# Reading a nanobody interface with ref(2)P-like

A tyrosine on a helix stands amid glutamines and positively charged residues at this site on protein ref(2)P-like from Anastrepha ludens. The binder is a 112-residue nanobody. Nothing here is measured: the structures are predicted, and every effect on binding reflects a model's assessment of the interface.

Target sequence: MTPLKITFANAIRKLNFYIRNRPQDYECLKQQLDYHLFGRRNLPKCELELYWIDQDSDEIYVLNSDDYIVFQYKCGAEGHLFAVPKAVKNEGKET

Starting nanobody: EVQLVESGGGLVQAGGSLRLSCVASGINLESYEIAWYRQPPGNERDWVATIRDSSINYADSVKGRFTVSRDNAKNTLYLQMNSLEPEDTATYYCWDVDRTIWGQGTLVTVSS

This is the structural model for those sequences.
């Protein structure tokens, strides 16, 4: 069992949690994020930007299945994804 | 192989009740986090309730009307739905959180 650490942050909240079994593909990842954020924690549904931080301290986005495959390959045992609501022009001003 | 099979859906009048079942094979429901979801026609799946160990949590829209219970001897999870409203019309699914495995769903239609 290989967990995946998630950091979610919006203007009001910052949450850190683990998905106990790392999702095998991008569709499973999206289902886990929906459950942990918009389900049991009852956060308002929104589109998410997902990214990870590589060894050069660069933000590497996960936009599709191929990006998630690369993340899984690169992250090893200690995977960590960041999730933020997709910015809209008005929401981006309120941080 | 892990399987979840929902049943008990059907047509019911507003104000009525139904009990849905989710029978599991290949896992022991007692030890796992299982959620109920529903998908209204033409909409995304919405979280309904979760049982994890002895803790049960409900979406605000169903709190007080729906009750989750588990029969460990039958490896079956139940969703008792009371005071049904047309807005509860949906296909209901059970979902194994840890394995990200869905059942096939059972359709509930609430008529006015």
């Amino acid at each position: 069992m290989t967990p995946l650490k998630i950091t979610f942050a919006n203007a009001i909240r910052k949450l850190n949690f683990y998905i106990r079994n790392r999702p095998q593909d991008y569709e499973c990842l999206k289902q886990q994020l929906d459950y942990h954020l918009f389900g049991r924690r009852n956060l308002p549904k929104c589109e998410l930007e997902l990214y990870w931080i590589d060894q050069d301290s660069d933000e590497i986005y996960v936009l599709n299945s191929d990006d998630y495959i690369v993340f899984q390959y690169k992250c090893g045992a200690e995977g960590h994804l960041f999730a933020v609501p997709k910015a809209v022009k008005n929401e981006g001003k309120e941080t | 192989e892990v399987q979840l099979v929902e049943s008990g859906g059907g047509l019911v009048q507003a104000g009525g009740s139904l009990r849905l079942s989710c029978v599991a094979s290949g896992i022991n429901l007692e030890s796992y986090e299982i959620a109920w979801y529903r998908q209204p026609p033409g909409n995304e799946r919405d979280w309904v309730a979760t049982i994890r160990d002895s803790s049960i949590n409900y979406a605000d829209s169903v709190k007080g009307r729906f009750t989750v219970s588990r029969d460990n001897a039958k490896n079956t999870l139940y969703l008792q739905m009371n005071s049904l409203e047309p807005e509860d019309t949906a296909t209901y699914y059970c979902w194994d959180v840890d394995r990200t495995i869905w059942g096939q769903g059972t359709l509930v239609t609430v008529s006015s």

Numbering runs sequentially along each chain, not by an antibody scheme. Target residues are always labelled as such, and all others are the binder's. Each variant is compared with the parent, the best design so far, which stays unless replaced.

## Around the target's tyrosine and glutamines

What happens with A35->Y and T100->M together? A35 in CDR1 grazes target Y35, while T100 in CDR3 rests against target C28 and Q31 and hydrogen bonds to target Q32.

Prediction: The variant scores far below the parent, and the model finds no reliable bound arrangement. Both side chains grow, so crowding is plausible, but neither edit can be singled out.

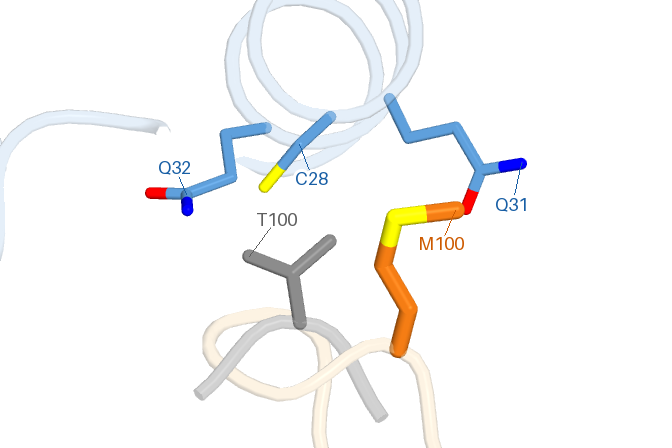
T100->M beside target C28, Q31 and Q32, with the old side chain gray, the new one orange and target residues blue. Each close-up shows one of several predicted models, with close polar atoms joined by dashes; the text counts only contacts that most of the models share.

How does T100->I fare alone, replacing that same threonine?

Prediction: It is less likely to bind, by the model. I100 touches only target C28. A larger, wholly nonpolar side chain may be a poor neighbor for the glutamines.

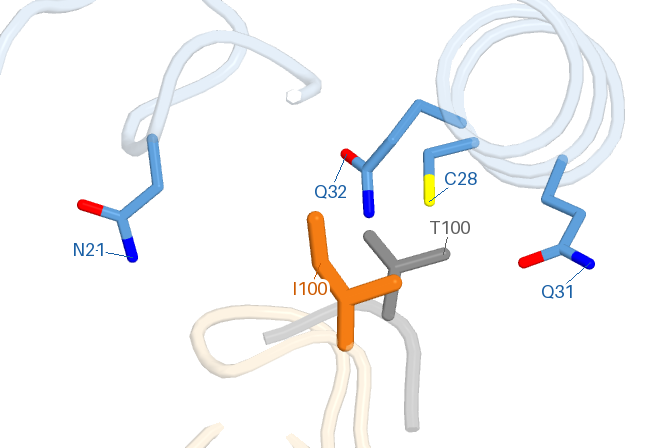
T100->I with target N21, C28, Q31 and Q32.

## CDR1 and CDR2 beside the arginines

What follows from E33->W with R52->E? E33 in CDR1 lies against target Y35 and hydrogen bonds to it, and R52 in CDR2 sits near the like charge of target R40.

Prediction: This pair scores above the parent and replaces it. W33 lies against target R20, while E52 forms a salt bridge with target R40 and a hydrogen bond to target Y35. W95 adds a hydrogen bond to target Q31, and D98 reaches target M1. Turning repulsion into attraction probably helps, though the edits are not separated here.

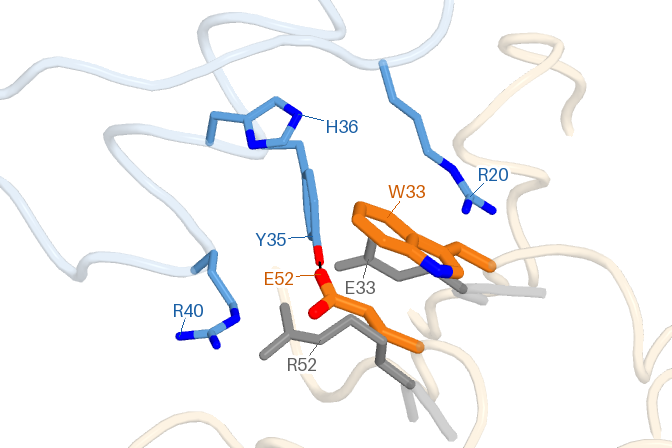
E33->W and R52->E with target R20, Y35, H36 and R40.

What does N57->E do in CDR2, where the asparagine only brushes target R40?

Prediction: The variant scores level with the parent, which stays. E57 makes a salt bridge with target R40, and W33 picks up target Y35 and H36. However, E52 and W95 lose their recent hydrogen bonds and D98 leaves target M1, so gains and losses may cancel.

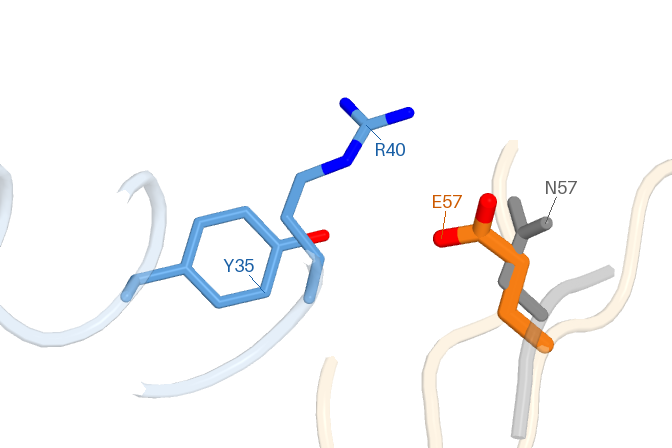
N57->E with target Y35 and R40.

How does the model treat Y32->E, at a CDR1 position with no lasting target contact?

Prediction: Binding becomes more likely, by the model, and this variant is the new parent. E32 makes no lasting contact either, so contacts do not explain the gain. Longer-range attraction to a positively charged site is one possibility.

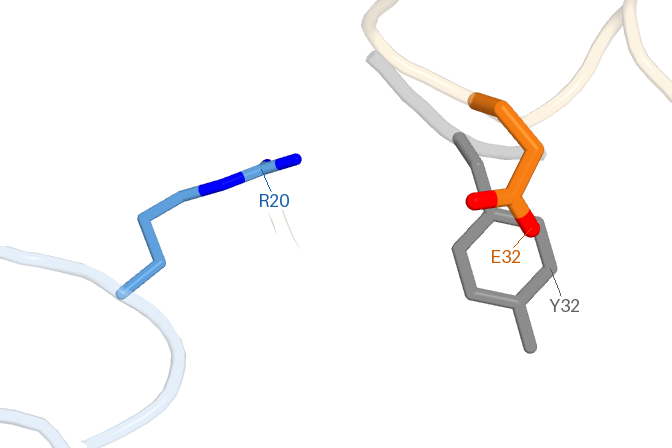
Y32->E with target R20.

What about N28->I with T100->N? N28 in CDR1 has no regular target partner, and T100 still meets target C28, Q31 and Q32.

Prediction: The result is about even, so the parent stays. I28 remains out of contact and N100 keeps only target C28. W33 gains target Y35 and H36, while E52 loses both its partners and W102 its hydrogen bond to target Q31. The contacts do not make clear why this balances.

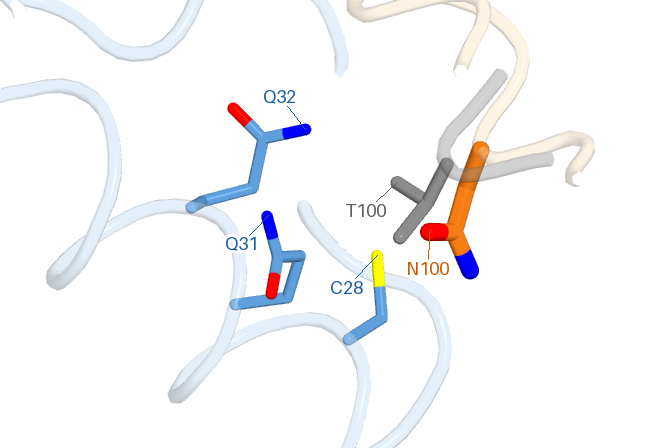
T100->N with target C28, Q31 and Q32.

What is the effect of E52->M, where the glutamate bonds with target Y35 and R40?

Prediction: The variant falls below the parent. M52 holds no steady contact, and W33 gaining target Y35 and H36 does not compensate. This single edit suggests that the carboxylate matters, since methionine has similar reach but no charge.

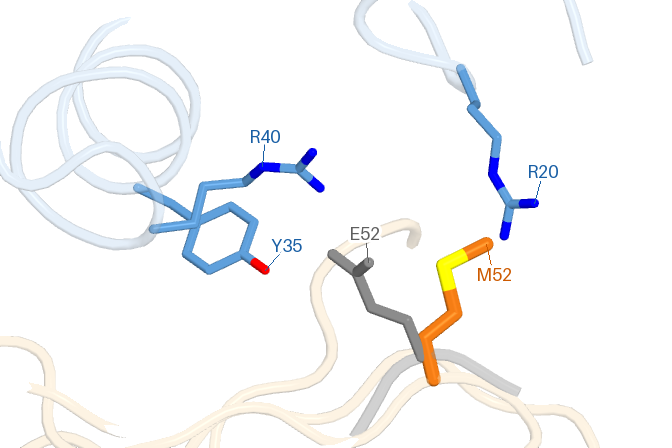
E52->M with target R20, Y35 and R40.

How do W33->L and E52->D fare together? W33 rests on target R20, and E52 links target Y35 and R40.

Prediction: By the model, this variant is less likely to bind. L33 merely skims target R20 and Y35, and D52 has no stable partner. Aspartate keeps the charge but is probably too short, and leucine lacks a broad ring. Either change could be responsible.

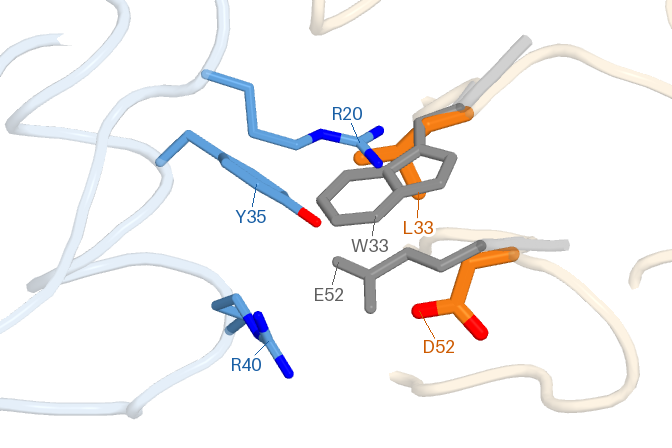
E52->D and W33->L with target R20, Y35 and R40.

## CDR3 and its neighbors

What comes of A35->M with V97->A? A35 lightly touches target Y35, and V97 in CDR3 presses on that ring while its backbone hydrogen bonds to target Q32.

Prediction: The variant lands far below the parent, with no dependable binding pose. Methionine may crowd the target tyrosine, alanine may leave a gap beside it, or both.

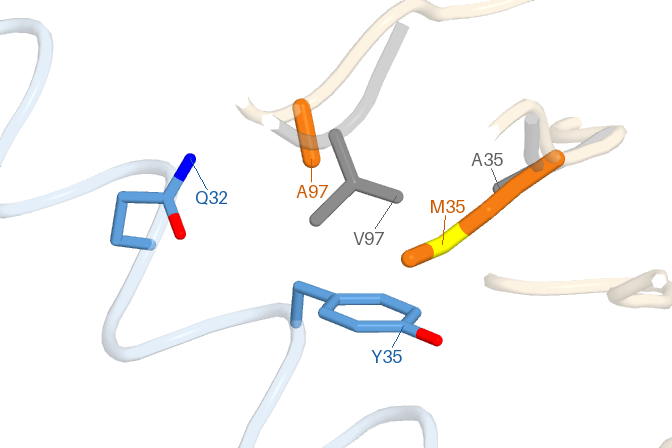
V97->A and A35->M laid onto the parent's pose, with target Q32 and Y35.

What if E52->D comes with D98->E? E52 bonds with target Y35 and R40, while D98 in CDR3 has a salt bridge to target R20 and a backbone hydrogen bond to target N21.

Prediction: The model rates binding as far less likely. D52 hardly reaches target R40, although E98 keeps the salt bridge and makes a hydrogen bond to target N21. Both charges are unchanged, which points to side-chain length at one or both positions.

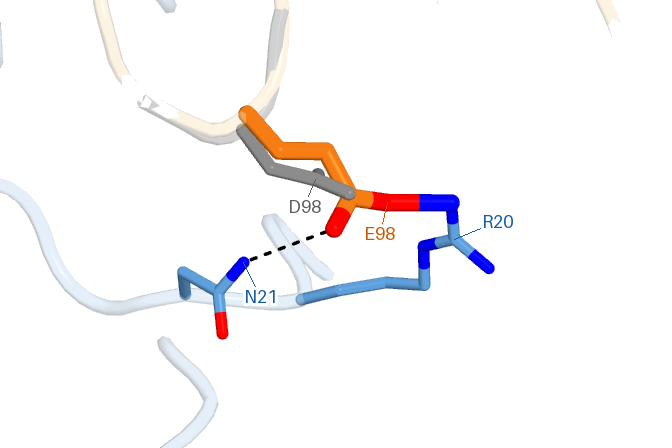
D98->E with target R20 and N21.

How does D98->N affect the design, given that aspartate's ties to target R20 and N21?

Prediction: It scores below the parent. N98 keeps the backbone bond and touches target R20, but the salt bridge is gone and W33 loses that arginine too. The two side chains are nearly the same shape, so the missing charge is the likely cause.

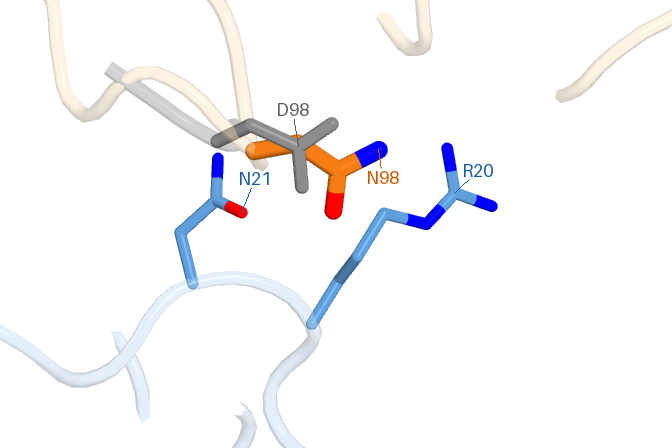
D98->N with target R20 and N21.

What does V97->P do, where valine meets target Y35 and bonds to target Q32 through its backbone?

Prediction: This variant is much less likely to bind, by the model. The backbone bond survives, but P97 no longer rests on target Y35, and T100 loses target Q31 and Q32. Proline's rigid ring probably reshapes the loop.

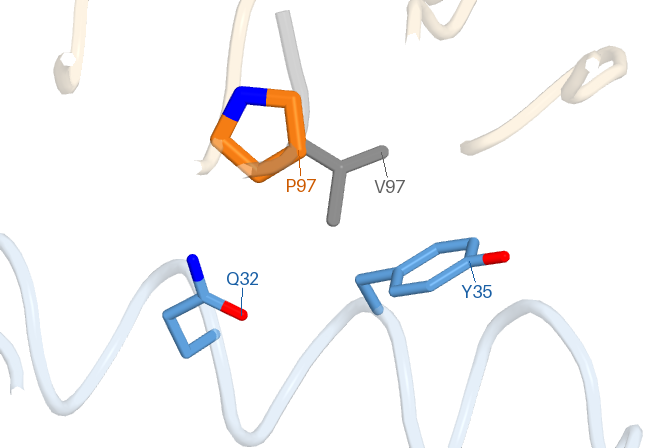
V97->P with target Q32 and Y35.

## Across the three loops

What results from N57->L with T100->N? In this parent N57 lies against target R40, and T100 contacts target C28, Q31 and Q32.

Prediction: The variant scores above the parent and takes its place. L57 rests on target R40, N100 touches only target C28, and the hydrogen bond to target Q31 passes from W102 to framework Y37. Leucine may suit the arginine's hydrocarbon stem, but neither edit is tested alone.

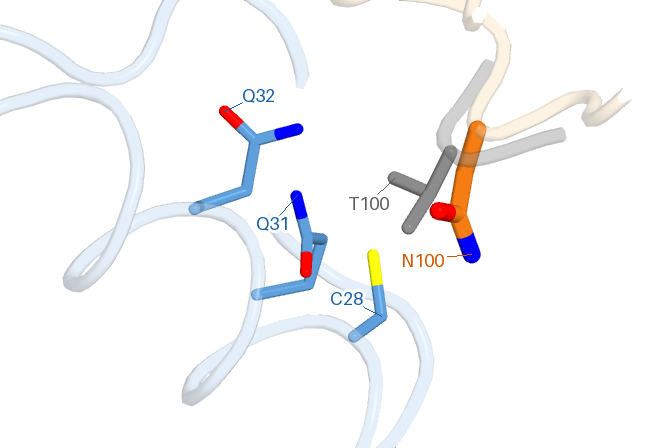
T100->N with target C28, Q31 and Q32.

How does D98->E fare by itself, with D98 still bonded to target R20 and N21?

Prediction: It comes in below the parent. E98 lies against target R20 and keeps the salt bridge, but the backbone bond to target N21 disappears. The extra carbon seems to disturb the fit.

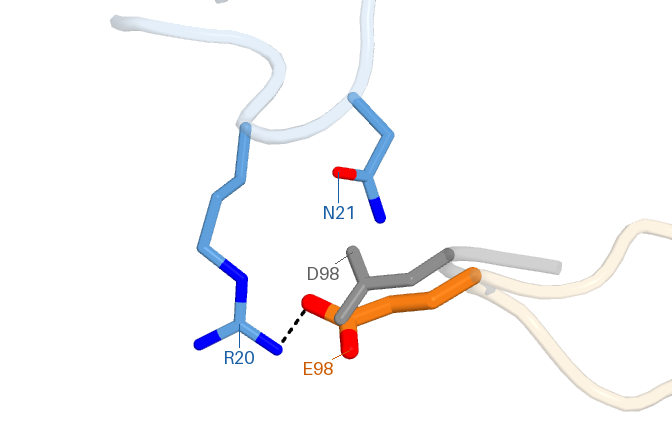
D98->E with target R20 and N21.

What happens with W33->Y and V97->Y? W33 contacts target R20, and V97 contacts target Q32 and Y35.

Prediction: There is little to choose between variant and parent, and the parent stays. Y33 still rests on target R20. Y97 keeps the backbone bond, lies against target Q32, Y35 and H36, and hydrogen bonds to the histidine. D60 loses target N42, and D98 trades its backbone bond to target N21 for another hydrogen bond there. The two rings appear tolerated together, without net benefit.

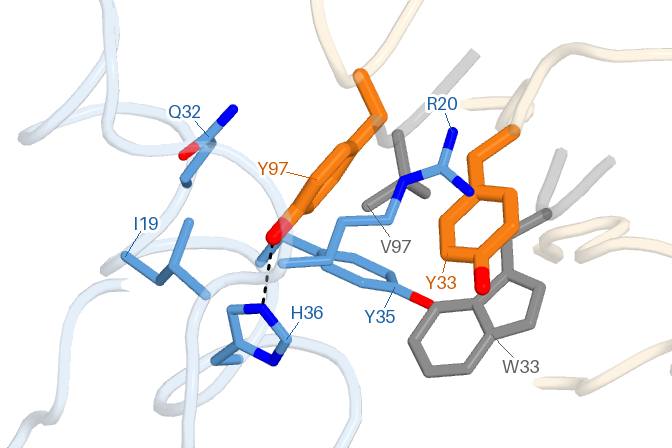
V97->Y and W33->Y with target I19, R20, Q32, Y35 and H36.

What follows from W33->N with N100->I, where W33 rests on target R20 and N100 on target C28?

Prediction: The variant scores far below the parent. N33 has no steady contact, while I100 touches target P23, C28 and Q32. D98 lies closer against target R20 and the bond to target Q31 returns from Y37 to W102, but E44 loses its salt bridge to target K45. Isoleucine was unfavorable here earlier, and losing the ring at 33 may add to the cost.

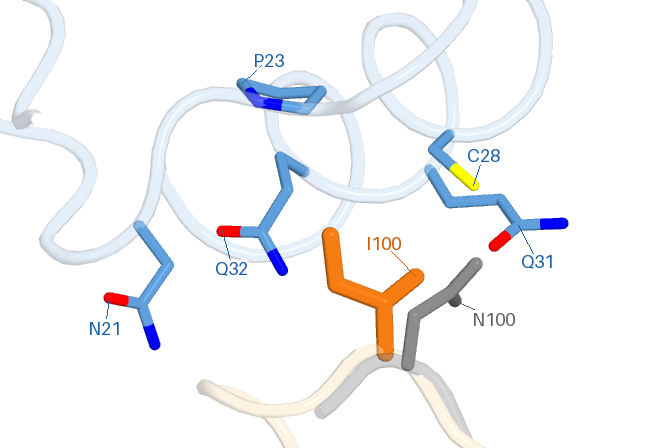
N100->I with target N21, P23, C28, Q31 and Q32.

## The whole interface

The best design carries Y32->E, E33->W, R52->E, N57->L and T100->N. It scores far above the start, with a confidently predicted interface.

Final nanobody: EVQLVESGGGLVQAGGSLRLSCVASGINLESEWIAWYRQPPGNERDWVATIEDSSILYADSVKGRFTVSRDNAKNTLYLQMNSLEPEDTATYYCWDVDRNIWGQGTLVTVSS

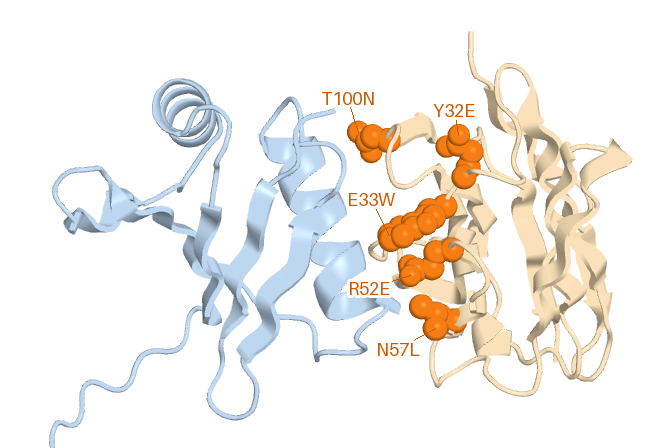
The final complex, with the target pale blue, the binder pale orange and side chains that differ from the start as orange spheres.

The predictions favor a binder that surrounds target Y35, here with W47, T50, W95 and V97, and meets the target's arginines with acids of the right length: glutamate at 52 for target R40 and aspartate at 98 for target R20. They also favor glutamate at 32 and, on evidence from paired edits, an aromatic ring at 33, leucine at 57 and a small polar residue at 100.

The framework supplies further contacts, although no edit tests them. E44, R45 and D46 hold target K45, D60 bonds to target N42, Y37 bonds to target Q31 and D34, and W102 rests on target Q31.

The predictions argue against neutralizing or resizing the acids at 52 and 98, proline at 97 and isoleucine at 100. Bulky residues at binder position 35 also look risky, though they appear only alongside other edits.